Our target is a bacterial methionine aminopeptidase.

Target sequence: MIRLRSRREIDIIRRGGRIVAEAIQLVENLKLVGMTTAELDAQVEEFILKKGGKPAFKGYRGFPNCCCISLNEQLVHGIPSGRVILDGDIVSVDVGVELDNYFSDAATTVPAGSVGKEAKKLLRVTRESLRKVIDILKPGVKLSEIGRTIQGYVESNGFSVVRQFVGHGIGRKLWEEPQVPNFWDDGESTPADRRLAGGTVVAIEPMVNVGGYRVKTLSDKWTVVTCDGKLCAHVEHTLAITDSGADVLTVLE

Starting minibinder: GDEDFEKMKKYVYRLKKKGWEFYNSGENEEKARELFKKALKEYLKVYKNGTPKQAEYAYNSLNRALYILAMVFGDPFLDVEEYLKQ

Co-folded model of the target and the binder:
Amino acid sequence: MIRLRSRREIDIIRRGGRIVAEAIQLVENLKLVGMTTAELDAQVEEFILKKGGKPAFKGYRGFPNCCCISLNEQLVHGIPSGRVILDGDIVSVDVGVELDNYFSDAATTVPAGSVGKEAKKLLRVTRESLRKVIDILKPGVKLSEIGRTIQGYVESNGFSVVRQFVGHGIGRKLWEEPQVPNFWDDGESTPADRRLAGGTVVAIEPMVNVGGYRVKTLSDKWTVVTCDGKLCAHVEHTLAITDSGADVLTVLE
Amino acid sequence: GDEDFEKMKKYVYRLKKKGWEFYNSGENEEKARELFKKALKEYLKVYKNGTPKQAEYAYNSLNRALYILAMVFGDPFLDVEEYLKQ
């Protein structure tokens, strides 16, 4: 059963979501070229702790750091390291915060220095796919409507949607039901196409590849890369479904 | 065939629904984990024995099931290729 959140619970998630949004703003305002991903991770962790939040990913199922930081062909779960961010890289940063026993989760993908036309298009399309979903969220929205909105827009721009990783419910646990695919298989069973009631809180997180949709996990058991080595991007918000539409909880205001 | 594929999808839906019920109650997470493992085994049968379209559906479903087992239940992180090597 999908847990429905009260206004009080949503307000707690929103407070943690503000910390996430501020951490993402920090990343977006940093001069990334020349930093290591470990230095970036450390700055985000320090910020979250100073704001009174707990880094949700650190220690989660053995993940070693505060953020997932994934560069270029790395889709998700990149482990912060001595890797230097270079001019022309695209940098995905995924941040989770626990505050008052509730979780908030968001991600951004940003250019480091000057990036090419394909990267600019990828970033724009990925962000817009999430915005388009936010615009259609209302009580009773089906999972198929969410997935088709992302997939349709992304594929019309010549990119693909990762199918192996999906959005998820979030609240008192970082990962809750339902799974929220970024695509929809028209052959899927009717009961799997669940309707999301008002009070549902989900992380919706488009994962978009320049090339084919397939990805693989590296030998470090965390870092996921595109199978064809082409660029990918990841964006994410934590959202509540309300009678007035989507309430984006991972925003500054 | 197509009939077996439709039966598998219905069965797996029931397994996952029950798995979430046990997980959400907080009282029997190991039972929940075992139900998701059963779903994984059903997807594997389709991956190995299905038509190309059914195998693609199963491939993506296997990866998502392995991810749930890792993220929700603490199992090792595996993709389908690593899982098959076992």

Every structure and outcome here comes from a prediction, and none has been measured at the bench.

## Design 1: Tyr13Leu/Glu29Ile

We begin with the starting binder as the current lead. Its Tyr13, in helix 1, rests on target Pro191 and Ala192 and hydrogen-bonds to the proline's backbone. Glu29, in helix 2, grazes target Lys173.

The binder with both swaps is predicted to bind far more weakly. Neither new residue keeps a stable contact. Leucine lacks tyrosine's reach and hydroxyl, a plausible cause, though we cannot separate the swaps.

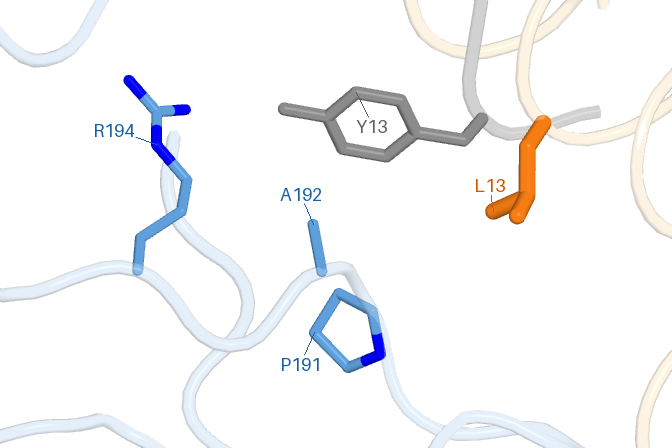
Tyr13Leu near target Pro191, Ala192 and Arg194, with the old side chain gray, the new one orange and target residues blue. These views use one predicted model apiece and draw its polar contacts as dashes; a bond that most other predictions lack is treated as absent in the text.

## Design 2: Ala70Ser/Phe73Met

Both positions lie in helix 3 and just brush target Arg61.

When we assess the pair, predicted binding falls below the current lead's. The new residues still brush Arg61, while binder Met71 loses target Trp175 and binder Glu56 loses its salt bridge to target Arg163. Perhaps the helix sits differently, but the local contacts explain little.

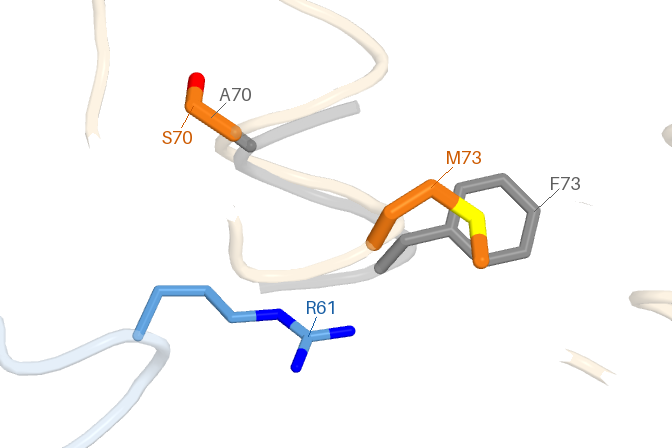
Ala70Ser/Phe73Met beside target Arg61.

## Design 3: Tyr67Gln/Phe77Leu

Tyr67, in helix 3, nestles among target His77, Phe165 and Trp175. Binder Phe77, in a loop, leans on target Trp222.

These swaps are roughly neutral for predicted affinity, so the current lead stays. Gln67 keeps Phe165 and Trp175, and Leu77 shifts to Phe165. Apparently neither ring is essential when these two change together.

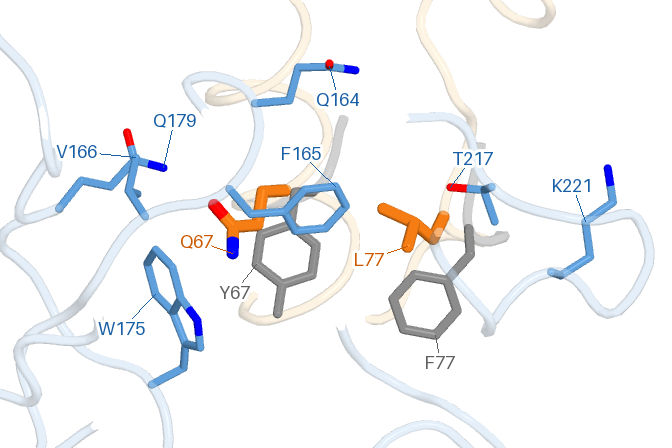
Tyr67Gln/Phe77Leu with target residues including Phe165, Trp175 and Thr217.

## Design 4: Trp20His/Ala70Gln

Trp20, in helix 1, lies against target Glu177, and Ala70 skims target Arg61.

The computed change in binding is a large decrease. His20 touches Glu177 and target Trp175, and Gln70 still only skims Arg61. The smaller ring may bury less surface, or glutamine may fit poorly, but the contacts don't settle it.

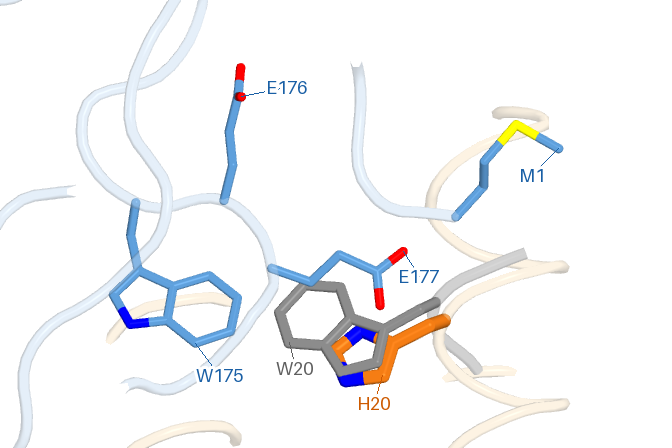
Trp20His near target Trp175, Glu176 and Glu177.

## Design 5: Trp20Lys/Asn60Asp/Asp79His

Besides Trp20, against target Glu177, this changes Asn60 in helix 3, which touches target Arg163 and hydrogen-bonds to target Tyr213. Loop residue Asp79 lightly meets target Lys216 and Thr217.

This binder is predicted to fall far behind the current lead. Its placement is too uncertain to read contacts from. Losing Trp20 is the common thread with design 4, but either other swap could contribute.

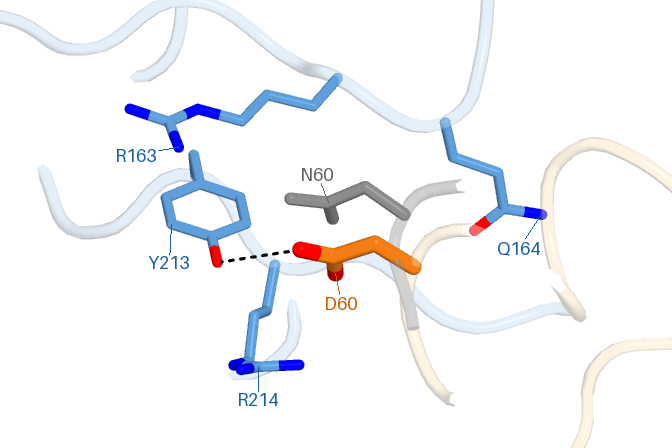
Asn60Asp with target Arg163, Gln164, Tyr213 and Arg214.

## Design 6: Tyr23Met/Tyr57Phe

Each tyrosine touches and hydrogen-bonds to a charged target residue: Tyr23 in helix 1 to Lys173, and Tyr57 in helix 3 to Glu188.

On assessment, the design is expected to bind much like the current lead, which we keep. Met23 hardly reaches Lys173, while Phe57 lies against Glu188 and target Asp185. Both hydroxyls seem dispensable here.

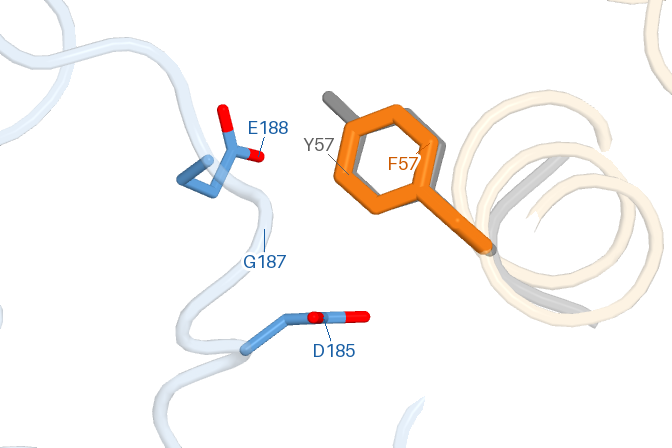
Tyr57Phe near target Asp185, Gly187 and Glu188.

## Design 7: Tyr57Ala/Tyr67Phe

Again we change Tyr57, bonded to target Glu188, now with Tyr67, which sits among target His77, Phe165 and Trp175.

The swaps reduce predicted affinity. Phe67 keeps its neighbours, and Ala57 still touches Glu188 but cannot hydrogen-bond through its side chain. Since phenylalanine was tolerated at 57, lost bulk is a likelier explanation than the lost hydroxyl.

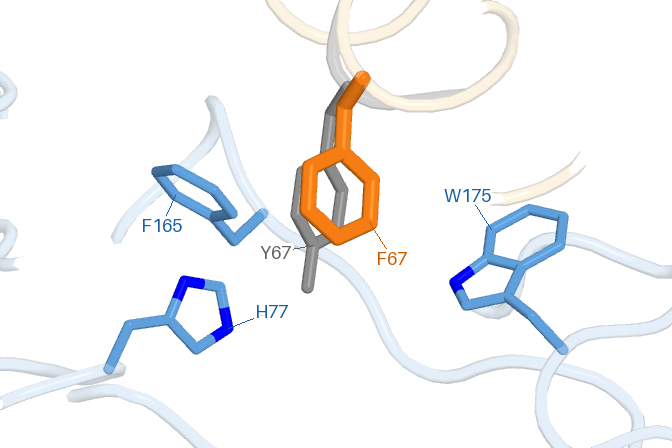
Tyr67Phe among target His77, Phe165 and Trp175.

## Design 8: Tyr13Met/Ala70Gln

We return to Tyr13, on target Pro191 and Ala192, and Ala70, at the fringe of target Arg61.

Modelled binding drops sharply. Met13 holds only Ala192, and Gln70 grazes Arg61 and target Lys221. A flexible chain probably covers the proline less well than a ring does, although Ala70Gln was also part of design 4's large drop.

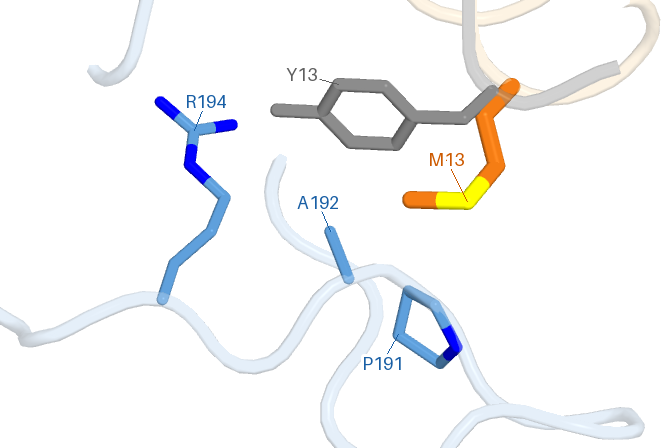
Tyr13Met near target Pro191, Ala192 and Arg194.

## Design 9: Lys9Met/Glu29Lys

Lys9, in helix 1, hydrogen-bonds to the backbone of target Gly187, while Glu29 only brushes target Lys173.

The binder with this pair is predicted to match the current lead, without replacing it. Met9 loses the bond and Lys29 has no lasting contact. Binder Phe5 and Tyr57 now meet Gly187, perhaps compensating. The salt bridge from binder Glu56 to target Arg163 also disappears, so it looks expendable.

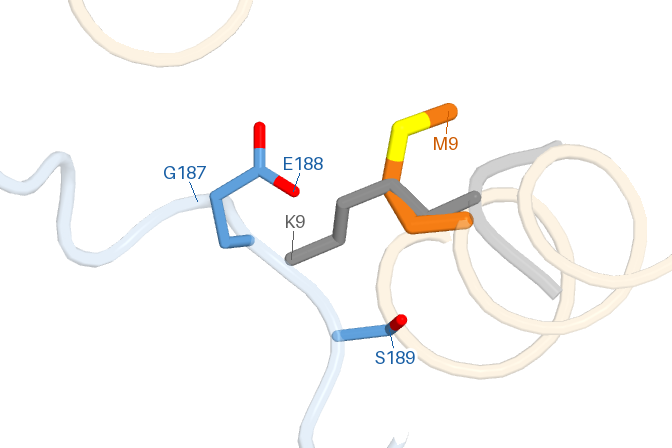
Lys9Met beside target Gly187, Glu188 and Ser189.

## Design 10: Lys10Leu/Glu21Asp

Neither of these helix 1 residues has a consistent contact with the target.

Assessed together, the swaps beat the current lead in predicted binding, and we carry both forward. Leu10 settles against target Pro191, a natural nonpolar partner, and Asp21 hydrogen-bonds to the backbone of target Met1. Binder Arg64 also reaches target Phe183. Two idle positions now take part, and either could account for the gain.

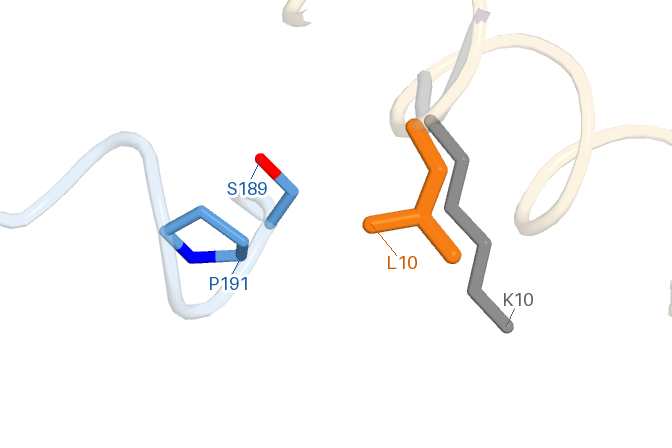
Lys10Leu near target Ser189 and Pro191.

## Design 11: Asn24Ala/Tyr57Ile

Asn24, in helix 1, hydrogen-bonds to target Met1, Arg3 and Glu177. Tyr57 touches and bonds to target Glu188.

These swaps enhance predicted affinity, and this becomes the current lead. Ala24 keeps only the bond from its backbone to Arg3. Ile57 lies against target Asp186, and binder Lys9 trades target Gly187 for a hydrogen bond and salt bridge with Asp186. A better fit to this acidic loop may outweigh the lost bonds.

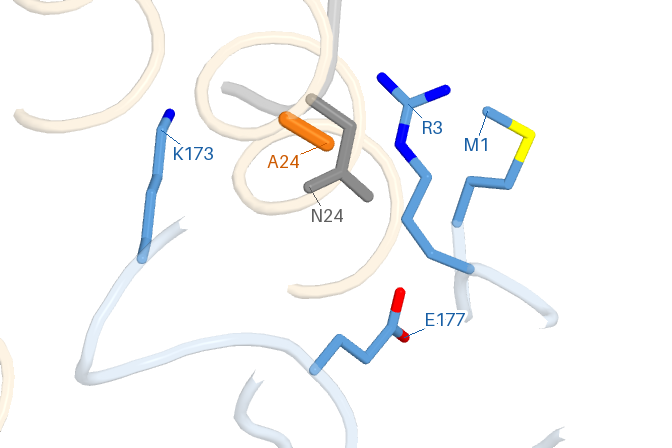
Asn24Ala with target Met1, Arg3, Lys173 and Glu177.

## Design 12: Lys9Tyr/Tyr13Leu/Tyr67Asn

In the current lead, Lys9 grips target Asp186, and Tyr13 covers target Pro191, Ala192 and Arg194. Tyr67 hydrogen-bonds to target His77 and touches target Phe165 and Trp175.

The predicted change in binding is a decrease. Tyr9 loses Asp186, Leu13 keeps only Pro191, and the short Asn67 scarcely reaches its neighbours. All three sites loosen, so the cost may be shared.

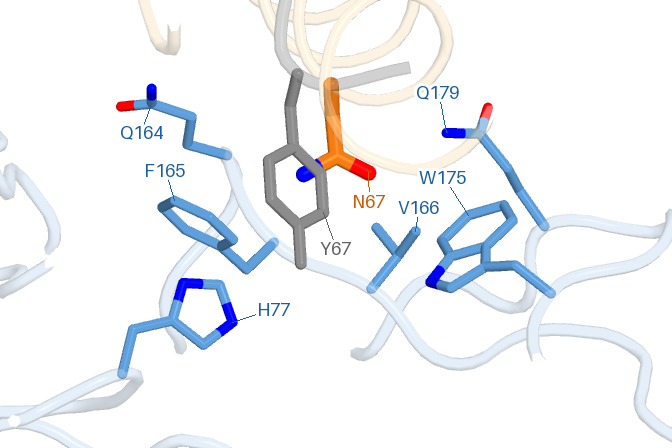
Tyr67Asn with target residues including His77, Phe165 and Trp175.

## Design 13: Lys9Pro/Tyr23Ile

Lys9 pairs with target Asp186. Tyr23 rests on target Lys173 and hydrogen-bonds to the backbone of target Trp175.

This binder is expected to bind far less well than the current lead. Pro9 makes no stable contact, and Ile23 only skims Lys173. Proline removes the charge and may distort helix 1, which would fit binder Lys7 and Met8 now meeting the target loop.

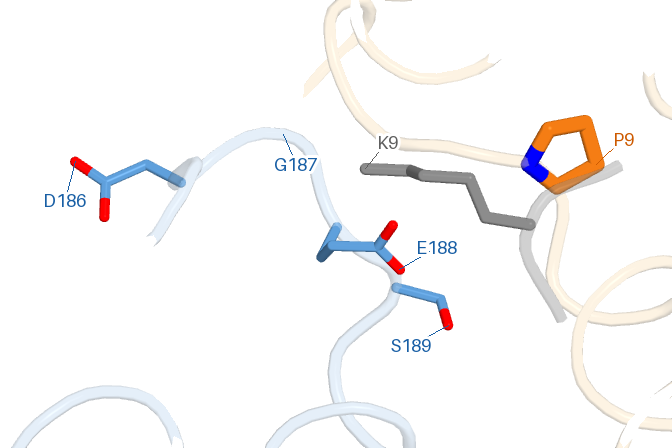
Lys9Pro beside the target loop from Asp186 to Ser189.

## Design 14: Tyr59His/Arg64His

Both sit in helix 3. Tyr59 grazes target Arg214, while Arg64 touches target Gln164 and hydrogen-bonds to the backbone of target Arg163.

In our assessment, predicted binding trails the current lead's. The histidines preserve those contacts, and His64 adds target Val166, but binder Lys9 loses its hydrogen bond to target Asp186. Any cost seems indirect, and its source is unclear.

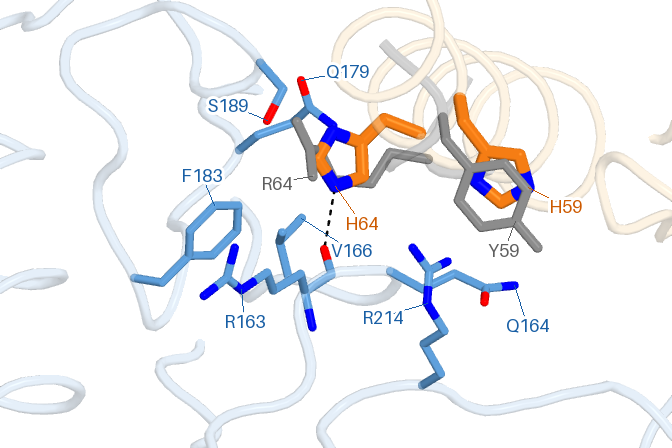
Tyr59His/Arg64His with target residues including Arg163, Gln164, Val166 and Arg214.

## Design 15: Lys9Glu/Tyr67Phe/Phe73Tyr

Lys9 forms its salt bridge with target Asp186, Tyr67 bonds to target His77, and Phe73 brushes target Arg61.

The three swaps lower predicted affinity. Glu9 puts a negative charge near target Glu188, Phe67 keeps its aromatic neighbours but loses the hydrogen bond, and Tyr73 still brushes Arg61. Repulsion from the acidic loop is the natural suspect.

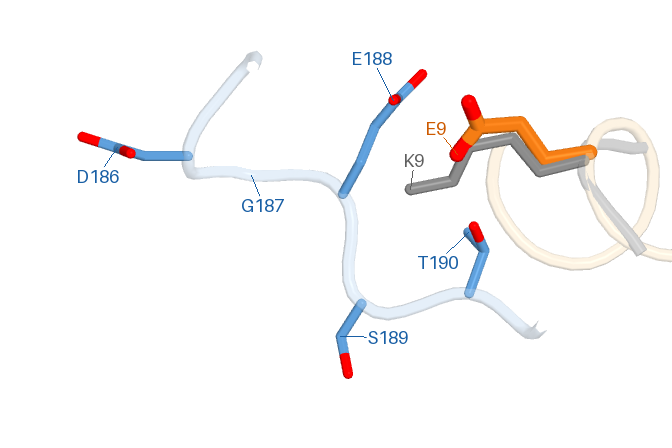
Lys9Glu beside target residues Asp186 through Thr190.

## Design 16: Leu10Gln/Tyr67Phe/Phe73Tyr

We again change Tyr67, bonded to target His77, and Phe73, near target Arg61, this time with Leu10, which lies on target Pro191.

Computed binding is essentially unchanged, and the current lead stays. Gln10 leaves Pro191 and grazes target Ser189, while Phe67 and Tyr73 behave as before. That points to Lys9Glu as design 15's problem, and suggests the Leu10 contact is not essential.

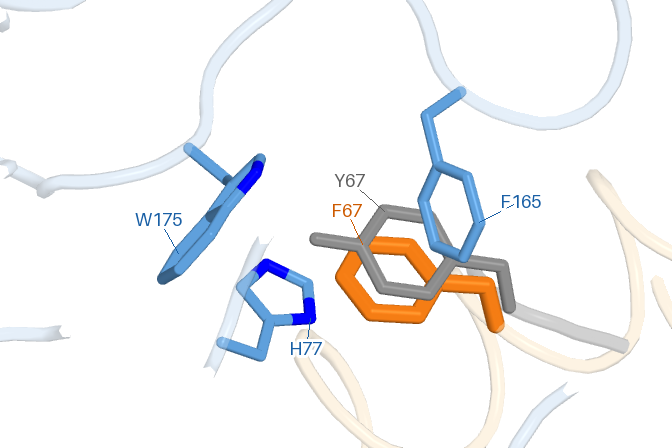
Tyr67Phe with target His77, Phe165 and Trp175.

## Design 17: Ala24Trp/Tyr59Trp

Ala24 hydrogen-bonds through its backbone to target Arg3, and Tyr59 lightly touches target Arg214.

The binder with two new tryptophans is predicted to be far weaker than the current lead. Trp24 meets target Arg3, Lys173, Glu176 and Glu177, and Trp59 meets target Gln164, Tyr213 and Arg214. Yet binder Lys9 loses its salt bridge to target Asp186. The bulky rings may push the binder out of position, so more contact need not help.

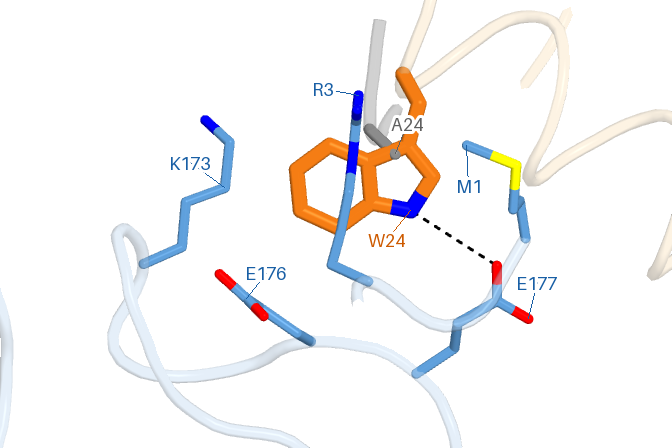
Ala24Trp with target residues including Arg3, Lys173, Glu176 and Glu177.

## Design 18: Asn63Gly/Ala65Leu/Phe77Leu

In helix 3, Asn63 touches target Gln164, and Ala65 has no regular target partner. Binder Phe77 now rests on target Thr217.

Assessed against the current lead, this design is predicted to bind better, and we keep all three swaps. Gly63 hydrogen-bonds through its backbone to Gln164, Leu77 touches Thr217 and target Phe165, and Leu65 stays off the target. Binder Trp20 also gains target Trp175, and binder Asn60 gains target Phe183. Smaller residues at 63 and 77 may allow a closer approach, though no swap is isolated.

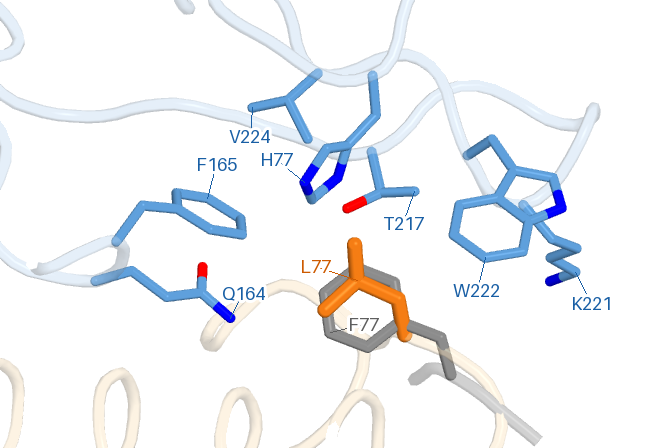
Phe77Leu with target residues including Gln164, Phe165 and Thr217.

## What the predictions favor

Design 18 is the best overall, with a confidently modelled interface and predicted binding far stronger than the start's. It carries Lys10Leu/Glu21Asp/Asn24Ala/Tyr57Ile/Asn63Gly/Ala65Leu/Phe77Leu.

Final sequence: GDEDFEKMKLYVYRLKKKGWDFYASGENEEKARELFKKALKEYLKVYKNGTPKQAEIAYNSLGRLLYILAMVFGDPLLDVEEYLKQ

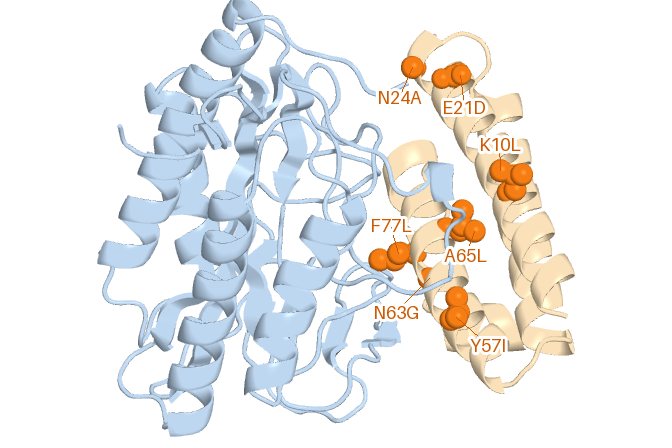
The whole final complex, with the target pale blue, the binder pale orange and side chains that differ from the start as orange spheres.

In helix 1, the predictions favor large aromatics: Tyr13 on target Pro191 and Ala192, and Trp20 along target Trp175 to Glu177. Every design replacing either scored lower in predicted binding, though always with other swaps present. Lysine suits position 9, facing the target's acidic loop, although methionine was tolerated early. Leu10 and Asp21 add contacts with target Pro191 and Met1, and alanine suffices at 24.

In helix 3, they favor a sizeable hydrophobic residue at 57, and keeping Asn60 and Arg64, which both reach target Phe183. Tyr67 and Met71 meet target His77 and Trp175, with phenylalanine or glutamine tolerated at 67 in some combinations. Gly63 and the loop's Leu77 fit beside target Gln164 and Phe165.

The swaps to avoid, judging from these combined changes, are an acid or proline at 9, tryptophans at 24 and 59 together, alanine at 57, and larger polar residues in place of Ala70.